# A minibinder against a Verticillium cyanovirin-N domain protein

The starting design is a 70-residue minibinder set against a cyanovirin-N domain-containing protein from Verticillium. All structures and outcomes here are computed, with each effect reflecting how a prediction rates the interface rather than any measurement.

Target sequence: MHVTKSLTALLALSTGAVSYKIRIFSSRDCSAGGGAAQEINVEDNTCRWNDNLRVNARSFRVLAYGAGRQRAEFYDSGCFPGTSAVIQSFWADGGSDQFKKDRCINLSRVARAYASWSR

Starting design: MKYTVLILKSKSGKEIELYVDPKEKRIMPSQNDLKFLKSDPELMERYEELKKKFEENPDLSDFETKIIDN

Predicted starting complex, target first:
């Protein structure tokens, strides 16, 4: 590995934001025939709300896990933790029985915003 | 619904709204605003200072805030 000149750049890239990635569906049961779908990433310790979200999600499929101890949190409005806006939250790091790669999850309410709050 | 957010201002006067969790002593930007912070090292430094201050004292009365209507 001859990267002495690039070490700082590599460390910056490797320590950059880590995202969980999901495919969201306007239908239940992750059905492409029932409506639109979209792949989104959600960076740790950010909110994604009104940010190139073309789907009001009724279900989602996990495509990639986030960092260790990253939480995924889903909201029916904006990123307002500790309020009634929260639909559901999960460990996004692979430690949840529900938030598992390629599994379809149905939401109890329509999700319009997504965040992470690492612990 | 009305929610309180923290305000971080750039030297040019651009306002960045920060979502708050006082119980967990955390703040976070929108994903789009994080991209802007990453492009402005001085503003990123001020964000990190604000984040540390909020982690030490999560009393919203000690910060510049704004009410947003959802």
């Amino acid at each position: 590995m001859h990267v002495t000149k690039s070490l700082t750049a590599l460390l910056a890239l490797s320590t950059g934001a880590v995202s969980y990635k999901i495919r969201i569906f306007s239908s239940r049961d992750c059905s492409a025939g029932g409506g639109a779908a979209q792949e989104i990433n959600v960076e740790d310790n950010t909110c994604r709300w009104n940010d190139n979200l073309r789907v009001n999600a009724r279900s989602f499929r996990v495509l990639a896990y986030g960092a260790g101890r990253q939480r995924a949190e889903f909201y029916d409005s904006g990123c307002f933790p500790g309020t009634s806006a929260v639909i559901q939250s999960f460990w996004a790091d692979g430690g949840s029985d529900q938030f598992k790669k390629d599994r379809c999850i149905n939401l109890s309410r329509v999700a319009r915003a997504y965040a992470s709050w690492s612990r | 619904m009305k929610y309180t957010v923290l305000i971080l201002k750039s030297k040019s006067g651009k306002e960045i709204e920060l979502y708050v969790d006082p119980k967990e002593k955390r703040i976070m930007p929108s994903q789009n605003d994080l991209k802007f912070l990453k492009s402005d090292p001085e503003l990123m430094e001020r964000y990190e200072e604000l984040k540390k201050k909020f982690e030490e004292n999560p009393d919203l009365s000690d910060f510049e805030t704004k009410i947003i209507d959802n």

The binder's Tyr3, Tyr19, Ile68 and Asn70 gather around the target's Phe80, with Tyr19 also reaching Cys47, Trp49 and Cys79. On the binder's third strand, Arg26 and Met28 rest against the target's Trp117. Binder Pro29 and Gln31 form backbone hydrogen bonds with target Cys47, and the binder's first helix lies beside target Glu43 and Thr46.

Step 1. Asn32→Lys and Lys38→Tyr both alter the binder's first helix. Asn32 hydrogen-bonds to the target's Asp51, while Lys38 only grazes its Ala17 and Glu43. The variant ranks better and becomes the best design so far. Lys32 lies against target Asp51 and hydrogen-bonds to the backbone of Asn50, and Tyr38 brushes target Thr15. A positive charge beside an aspartate may help, though the two replacements cannot be credited separately.

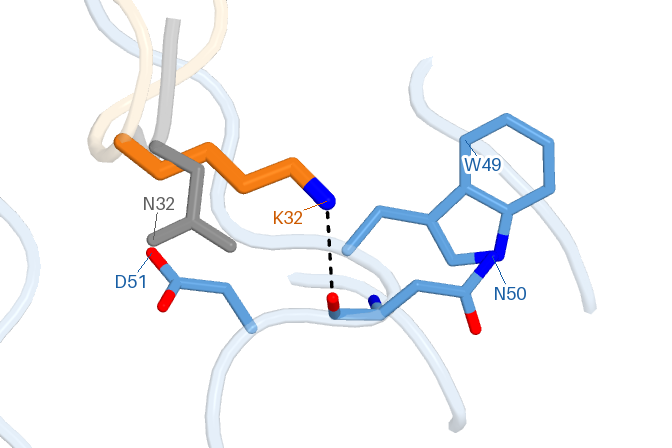
Asn32→Lys near target Trp49, Asn50 and Asp51, with the old side chain gray, the new one orange and target residues blue. Dashes in these pictures mark polar contacts in a single prediction; the text goes by what most predictions agree on, which may be fewer bonds.

Step 2. Asp21→Ile is paired with Gln31→Trp. Asp21, on the second strand, touches the target's Pro81 and Trp117. Gln31, in the first helix, hydrogen-bonds to target Thr46 and to the backbone of Asn41, Glu43 and Cys47. The variant falls far behind in the prediction, and the model cannot place it with confidence. Both positions trade polar groups for hydrophobic bulk, and either could be responsible.

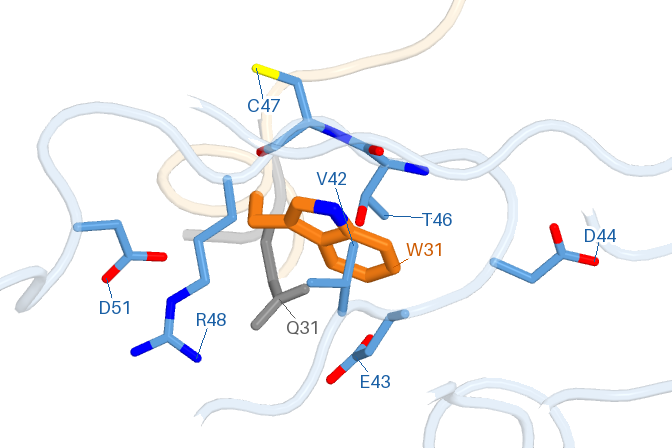
Gln31→Trp, with the variant laid onto the earlier design's pose, near target Glu43, Thr46 and Cys47.

Step 3. Glu24→Leu replaces a loop residue that forms a salt bridge with the target's Arg119, and Ile68→Leu replaces a fourth-strand residue lying against its Trp49 and Phe80. The pair underperforms in silico. Neither leucine keeps a steady contact, and although binder Arg26 picks up target Glu73 and Tyr75, binder Tyr19 and Asp21 lose some packing. The missing charge pair and the looser hydrophobic fit are both plausible causes.

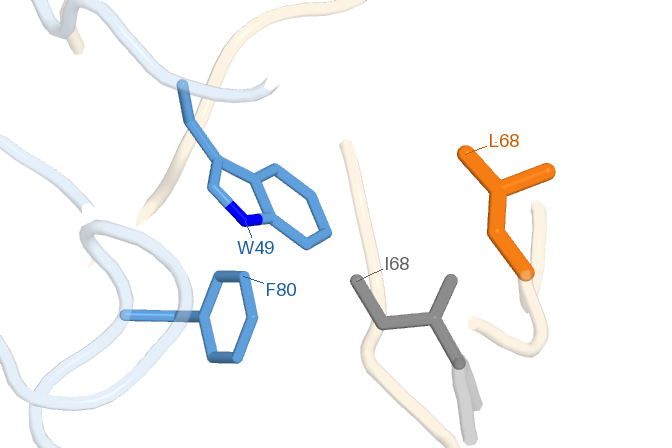
Ile68→Leu beside target Trp49 and Phe80.

Step 4. Lys32→Ser shortens the side chain that reaches the target's Asp51 and the backbone of Asn50. The modelled interaction gets weaker. Serine makes only glancing contact with Asp51 and loses the hydrogen bond, which suggests that this position benefits from length, positive charge or both.

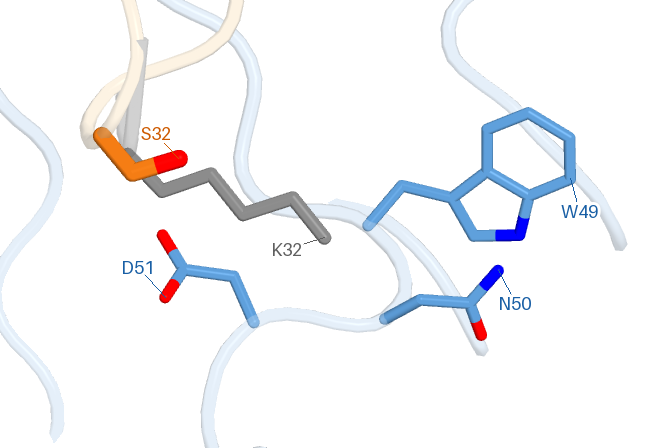
Lys32→Ser beside target Trp49, Asn50 and Asp51.

Step 5. Asp21→Leu changes only the residue resting on the target's Pro81 and Trp117. It ranks far worse. Leucine touches the same residues, and binder Tyr38 even gains contact with target Gly16, so lost packing is no explanation. The carboxylate may matter because this part of the interface lies near the target's positively charged Arg119.

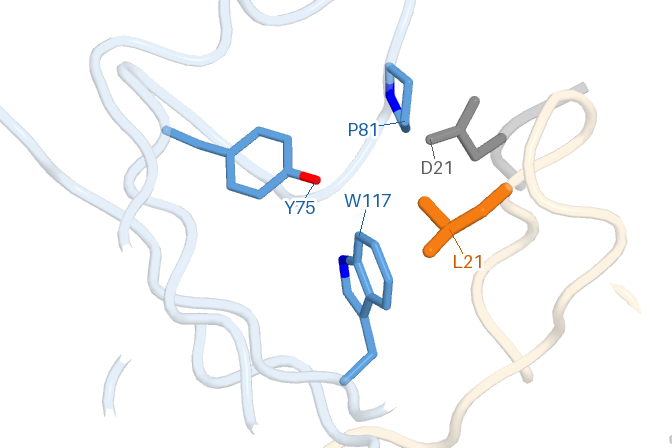
Asp21→Leu with target Tyr75, Pro81 and Trp117.

Step 6. Gln31→Asn takes one methylene out of the side chain that hydrogen-bonds along the target strand from Asn41 to Thr46. The result is expected to be a much weaker binder, and it has no reliable pose. Asparagine offers the same amide, so the likely problem is that it cannot reach the same partners.

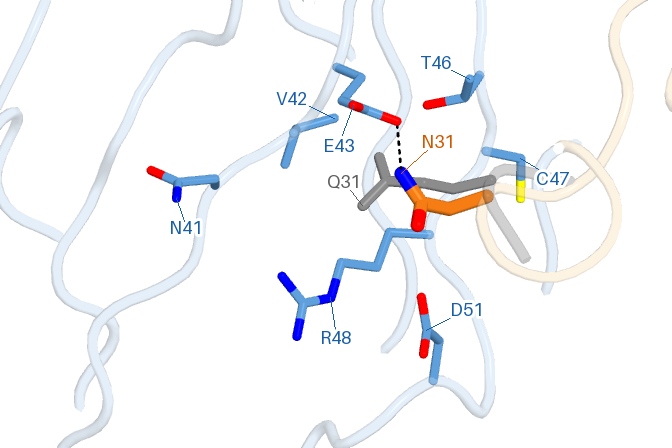
Gln31→Asn near target Asn41, Glu43, Thr46 and Cys47.

Step 7. Arg26→Lys is combined with Gln31→Asn. Arg26 lies against the target's Trp117 and Arg119 and hydrogen-bonds to the backbone of Ser118, while Gln31 holds the target strand around Glu43. This variant underperforms by a wide margin in silico, with its placement uncertain. Asn31 has that effect alone, so the result says little about lysine at position 26.

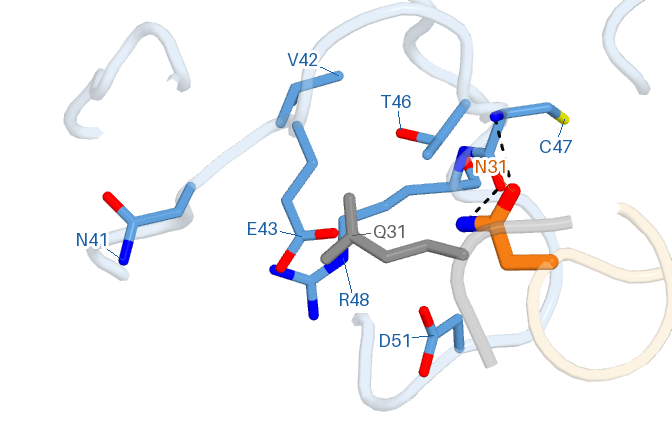
Gln31→Asn among target Asn41, Val42, Glu43, Thr46 and Cys47.

Step 8. Arg26→Trp and Gln31→Leu put hydrophobic side chains at the same two sites, one by the target's Trp117 and the other by its Glu43 and Thr46. The design ranks far worse, and no dependable pose emerges. Leucine cannot make glutamine's side-chain hydrogen bonds, which may be reason enough, but tryptophan's share is unknown.

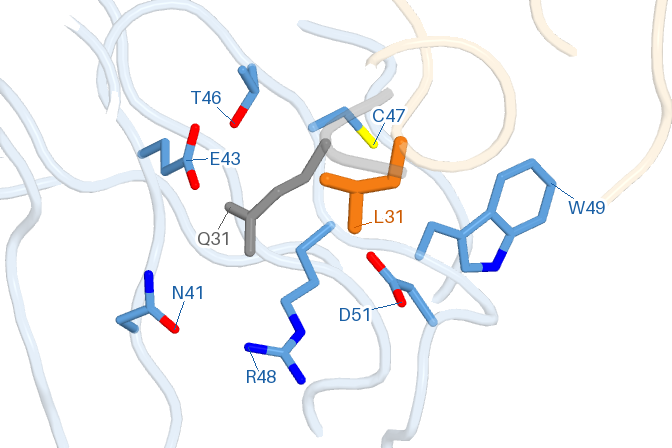
Gln31→Leu, with the variant laid onto the earlier design's pose, near target Asn41, Glu43 and Thr46.

Step 9. Tyr3→Leu replaces a first-strand ring that touches the target's Phe80 and Thr83, and Gln31→Met replaces the amide bonded to its Asn41, Glu43 and Thr46. The variant comes out behind in the prediction. Leu3 keeps Phe80 but loses Thr83. Met31 lies along the target strand and retains the backbone bond to Cys47, without the other hydrogen bonds. Methionine's glutamine-like shape may preserve the pose, while losses at either position could account for the decline.

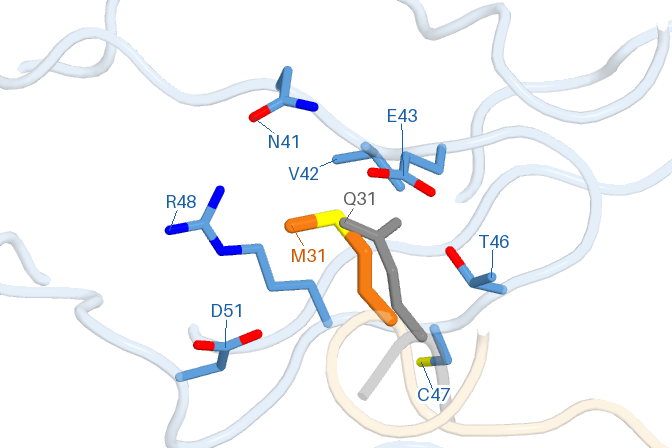
Gln31→Met near target Asn41, Val42, Glu43, Thr46 and Arg48.

Step 10. Arg26→Lys is now made alone, at the residue touching the target's Trp117, Ser118 and Arg119. It outperforms the best design so far by a large margin in silico and is carried forward. Lys26 rests on Trp117 and Ser118 and no longer touches Arg119, whose salt bridge shifts from binder Glu24 to binder Asp21. The slimmer lysine probably relieves crowding between two arginines and lets the target's side chain settle against Asp21.

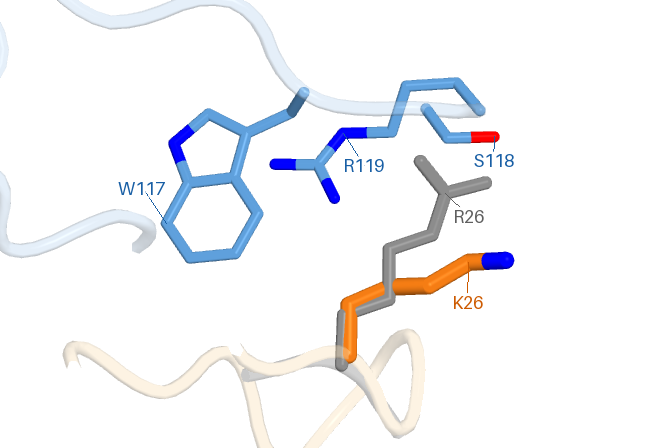
Arg26→Lys beside target Trp117, Ser118 and Arg119.

Step 11. Tyr38→Lys in the first helix is paired with Lys51→Arg in the second. Neither old residue touches the target consistently. The modelled interaction gets much weaker. Lys38 skims target Ala17 and Glu43, and Arg51 has no steady partner. Binder Tyr3, Val5 and Gln31 gain contacts, but the bridge from binder Asp21 to target Arg119 disappears. That loss may contribute, though the contacts do not show how these replacements would cause it.

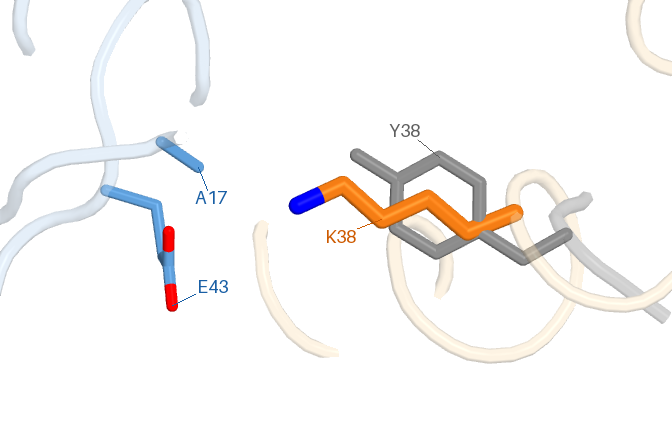
Tyr38→Lys with target Ala17 and Glu43.

Step 12. Tyr19→Phe is made with Gln31→Met. Tyr19, on the second strand, sits among the target's Cys47, Trp49, Cys79, Phe80 and Trp117, and Gln31 still bonds to the strand around Glu43. The variant ranks far worse and cannot be docked with confidence. Since Met31 is compatible with a pose in step 9, losing the tyrosine hydroxyl may add to the damage, although the surrounding sequence also differs.

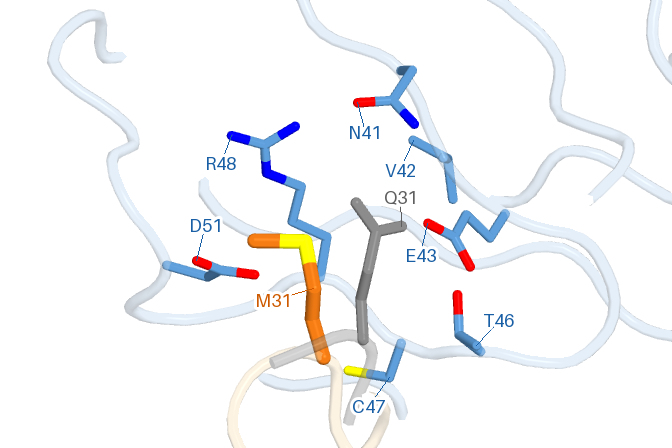
Gln31→Met, with the variant laid onto the earlier design's pose, near target Asn41, Glu43 and Thr46.

Step 13. Val20→Leu and Asp21→Tyr change neighbors on the second strand. Val20 is at the fringe of the target's Pro81 and Trp117, while Asp21 touches both and pairs with Arg119. The design is expected to be a far weaker binder, and its position on the target is unresolved. Tyrosine cannot form the salt bridge, which fits the earlier result with Leu21, but Leu20 may also cost something.

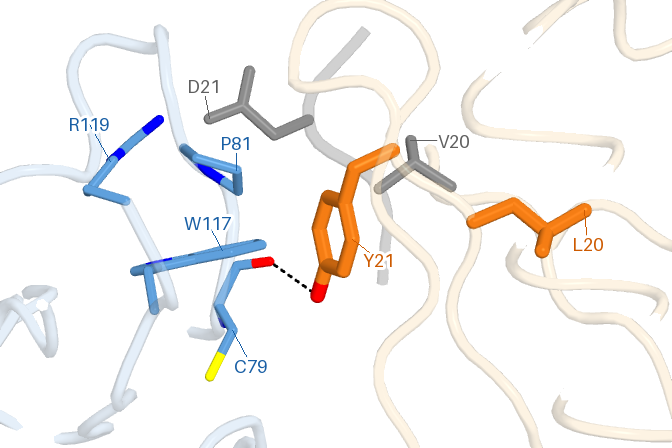
Asp21→Tyr and Val20→Leu with target Cys79, Pro81, Trp117 and Arg119.

Step 14. Leu34→Ala trims a first-helix side chain that lies against the target's Glu43 and Thr46. It comes out far behind in the prediction. Ala34 only just reaches Thr46, and binder Gln31 gains contact with target Arg48. Farther away, binder Tyr3 loses target Thr83, and binder Asp21 and Glu24 both lose Arg119. These scattered changes suggest that the binder shifts as a whole.

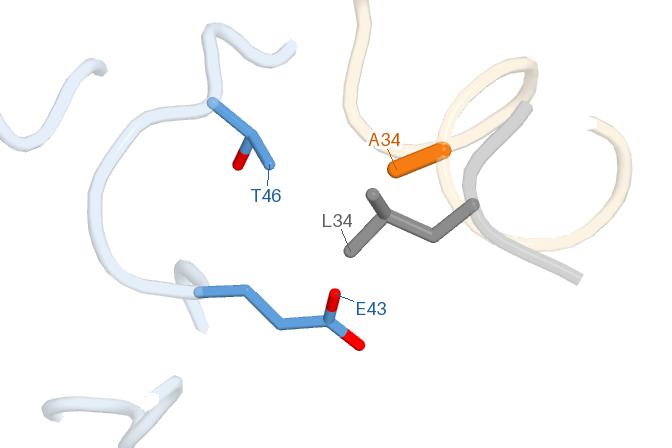
Leu34→Ala beside target Glu43 and Thr46, with the old binder laid onto the new pose.

Step 15. Leu34→Ala and Tyr38→Lys are made together, one helical turn apart. Leu34 touches the target's Glu43 and Thr46, and Tyr38 has no lasting contact. The variant ranks better and becomes the best design so far. Ala34 grazes Thr46, Lys38 grazes target Ala17 and Glu43, and the bridge from binder Asp21 to target Arg119 survives. The effect of alanine evidently depends on position 38. Perhaps the pair lets the helix sit more comfortably by the acidic Glu43, but such faint contacts do not establish a reason.

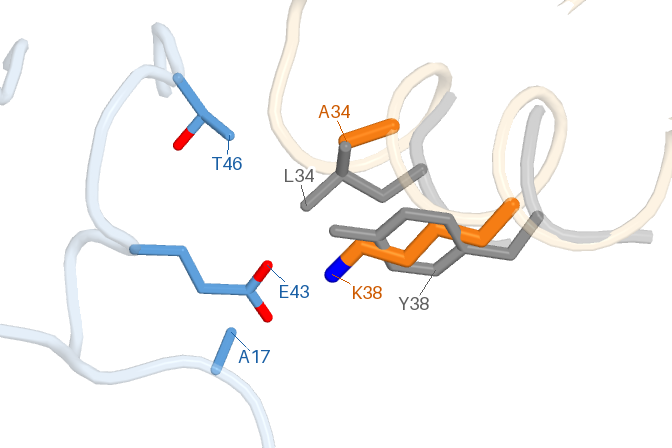
Tyr38→Lys and Leu34→Ala with target Ala17, Glu43 and Thr46.

Step 16. Gln31→Tyr puts an aromatic ring in place of the amide that bonds to the target's Asn41, Glu43 and Thr46. It underperforms heavily in silico and yields no trustworthy pose. A rigid ring with a hydroxyl at its tip probably matches neither the space nor the hydrogen-bond geometry that suits glutamine.

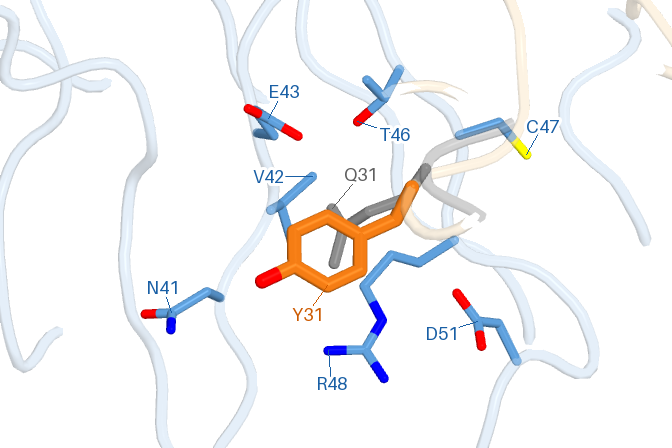
Gln31→Tyr near target Asn41, Glu43, Thr46 and Cys47.

Step 17. Tyr19→Phe is paired with Val20→Ile. Tyr19 fills the target patch formed by Cys47, Trp49, Cys79, Phe80 and Trp117, and Val20 lightly touches Pro81 and Trp117. The modelled interaction gets weaker. Both new residues keep the same partners, so the contacts leave the drop unexplained. The missing hydroxyl or the added bulk at position 20 could be the cause.

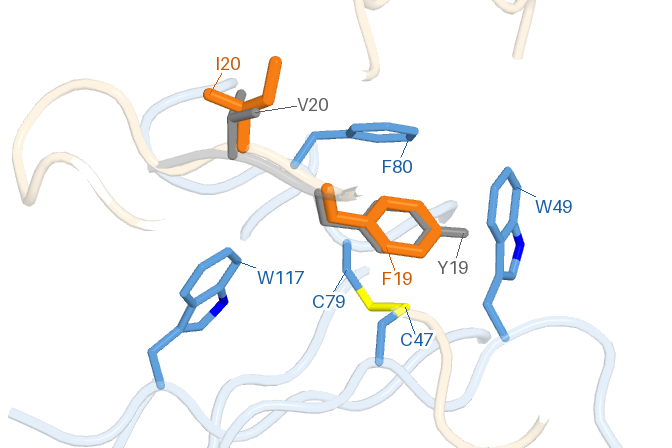
Tyr19→Phe and Val20→Ile with target Cys47, Trp49, Cys79, Phe80 and Trp117.

Step 18. Tyr3→Phe alters the ring on the target's Phe80 and Thr83, and Lys35→Arg alters a first-helix residue that forms a salt bridge with its Glu43. The pair ranks far worse. Phe3 keeps its partners, but Arg35 hardly reaches Glu43, and binder Tyr19 loses target Trp117. The broken salt bridge is a likely contributor, though neither replacement is tested alone.

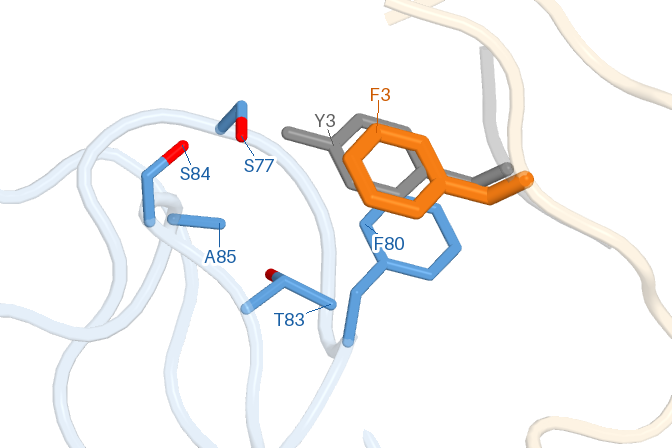
Tyr3→Phe near target Ser77, Phe80 and Thr83.

Step 19. Val20→Met lengthens a residue with only marginal contact to the target's Pro81 and Trp117. The variant is expected to be a much weaker binder. Met20 stays just as peripheral, while its neighbor Tyr19 loses contact with target Trp117. Valine, which is compact and favors strands, may help hold Tyr19 in position.

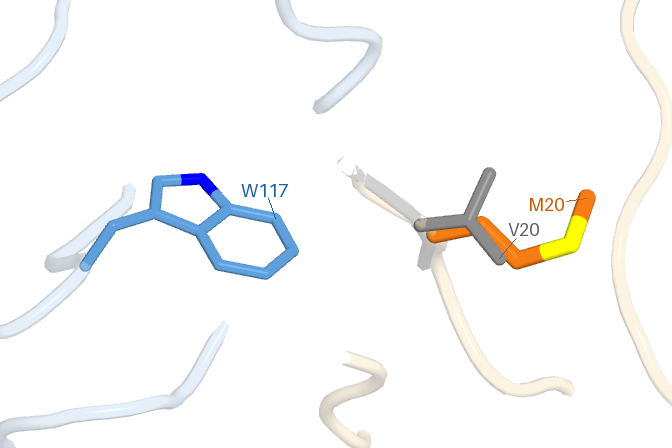
Val20→Met beside target Trp117.

The best design overall comes from step 15. It ranks far better than the start and has a confidently predicted interface. It carries Arg26→Lys, Asn32→Lys and Leu34→Ala, with position 38 back at its original lysine.

Final design: MKYTVLILKSKSGKEIELYVDPKEKKIMPSQKDAKFLKSDPELMERYEELKKKFEENPDLSDFETKIIDN

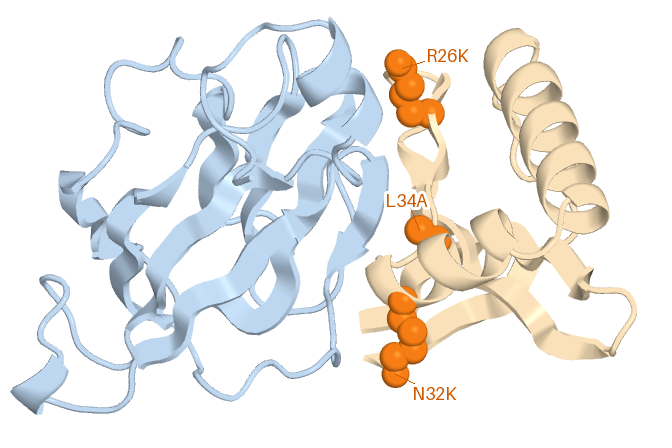
The final complex, with the target pale blue, the binder pale orange and the side chains that differ from the start as orange spheres.

Against this target, the predictions favor a hydrophobic center with well-placed polar groups around it. Binder Tyr19 and Tyr3 cover the target patch around Phe80, and Met28, which is never varied, spans Cys47 and Trp117. Along the target strand from Asn41 to Cys47, the preference is for glutamine at binder position 31, which supplies both reach and hydrogen bonds. Near target Trp117 and Arg119, it is for aspartate at position 21 and lysine rather than arginine at 26. Lysine also appears to suit position 32, by target Asp51, and position 35, by target Glu43, although the evidence at 35 comes from a paired change.

The predictions argue against shortening Gln31 or making it aromatic, making Asp21 hydrophobic, shrinking Lys32 to serine and enlarging Val20. Every variant that replaces Tyr3 or Tyr19 also falls behind, though always with a second replacement present. Positions 34 and 38 are best chosen together, since Ala34 is favored alongside Lys38 and strongly disfavored alongside Tyr38.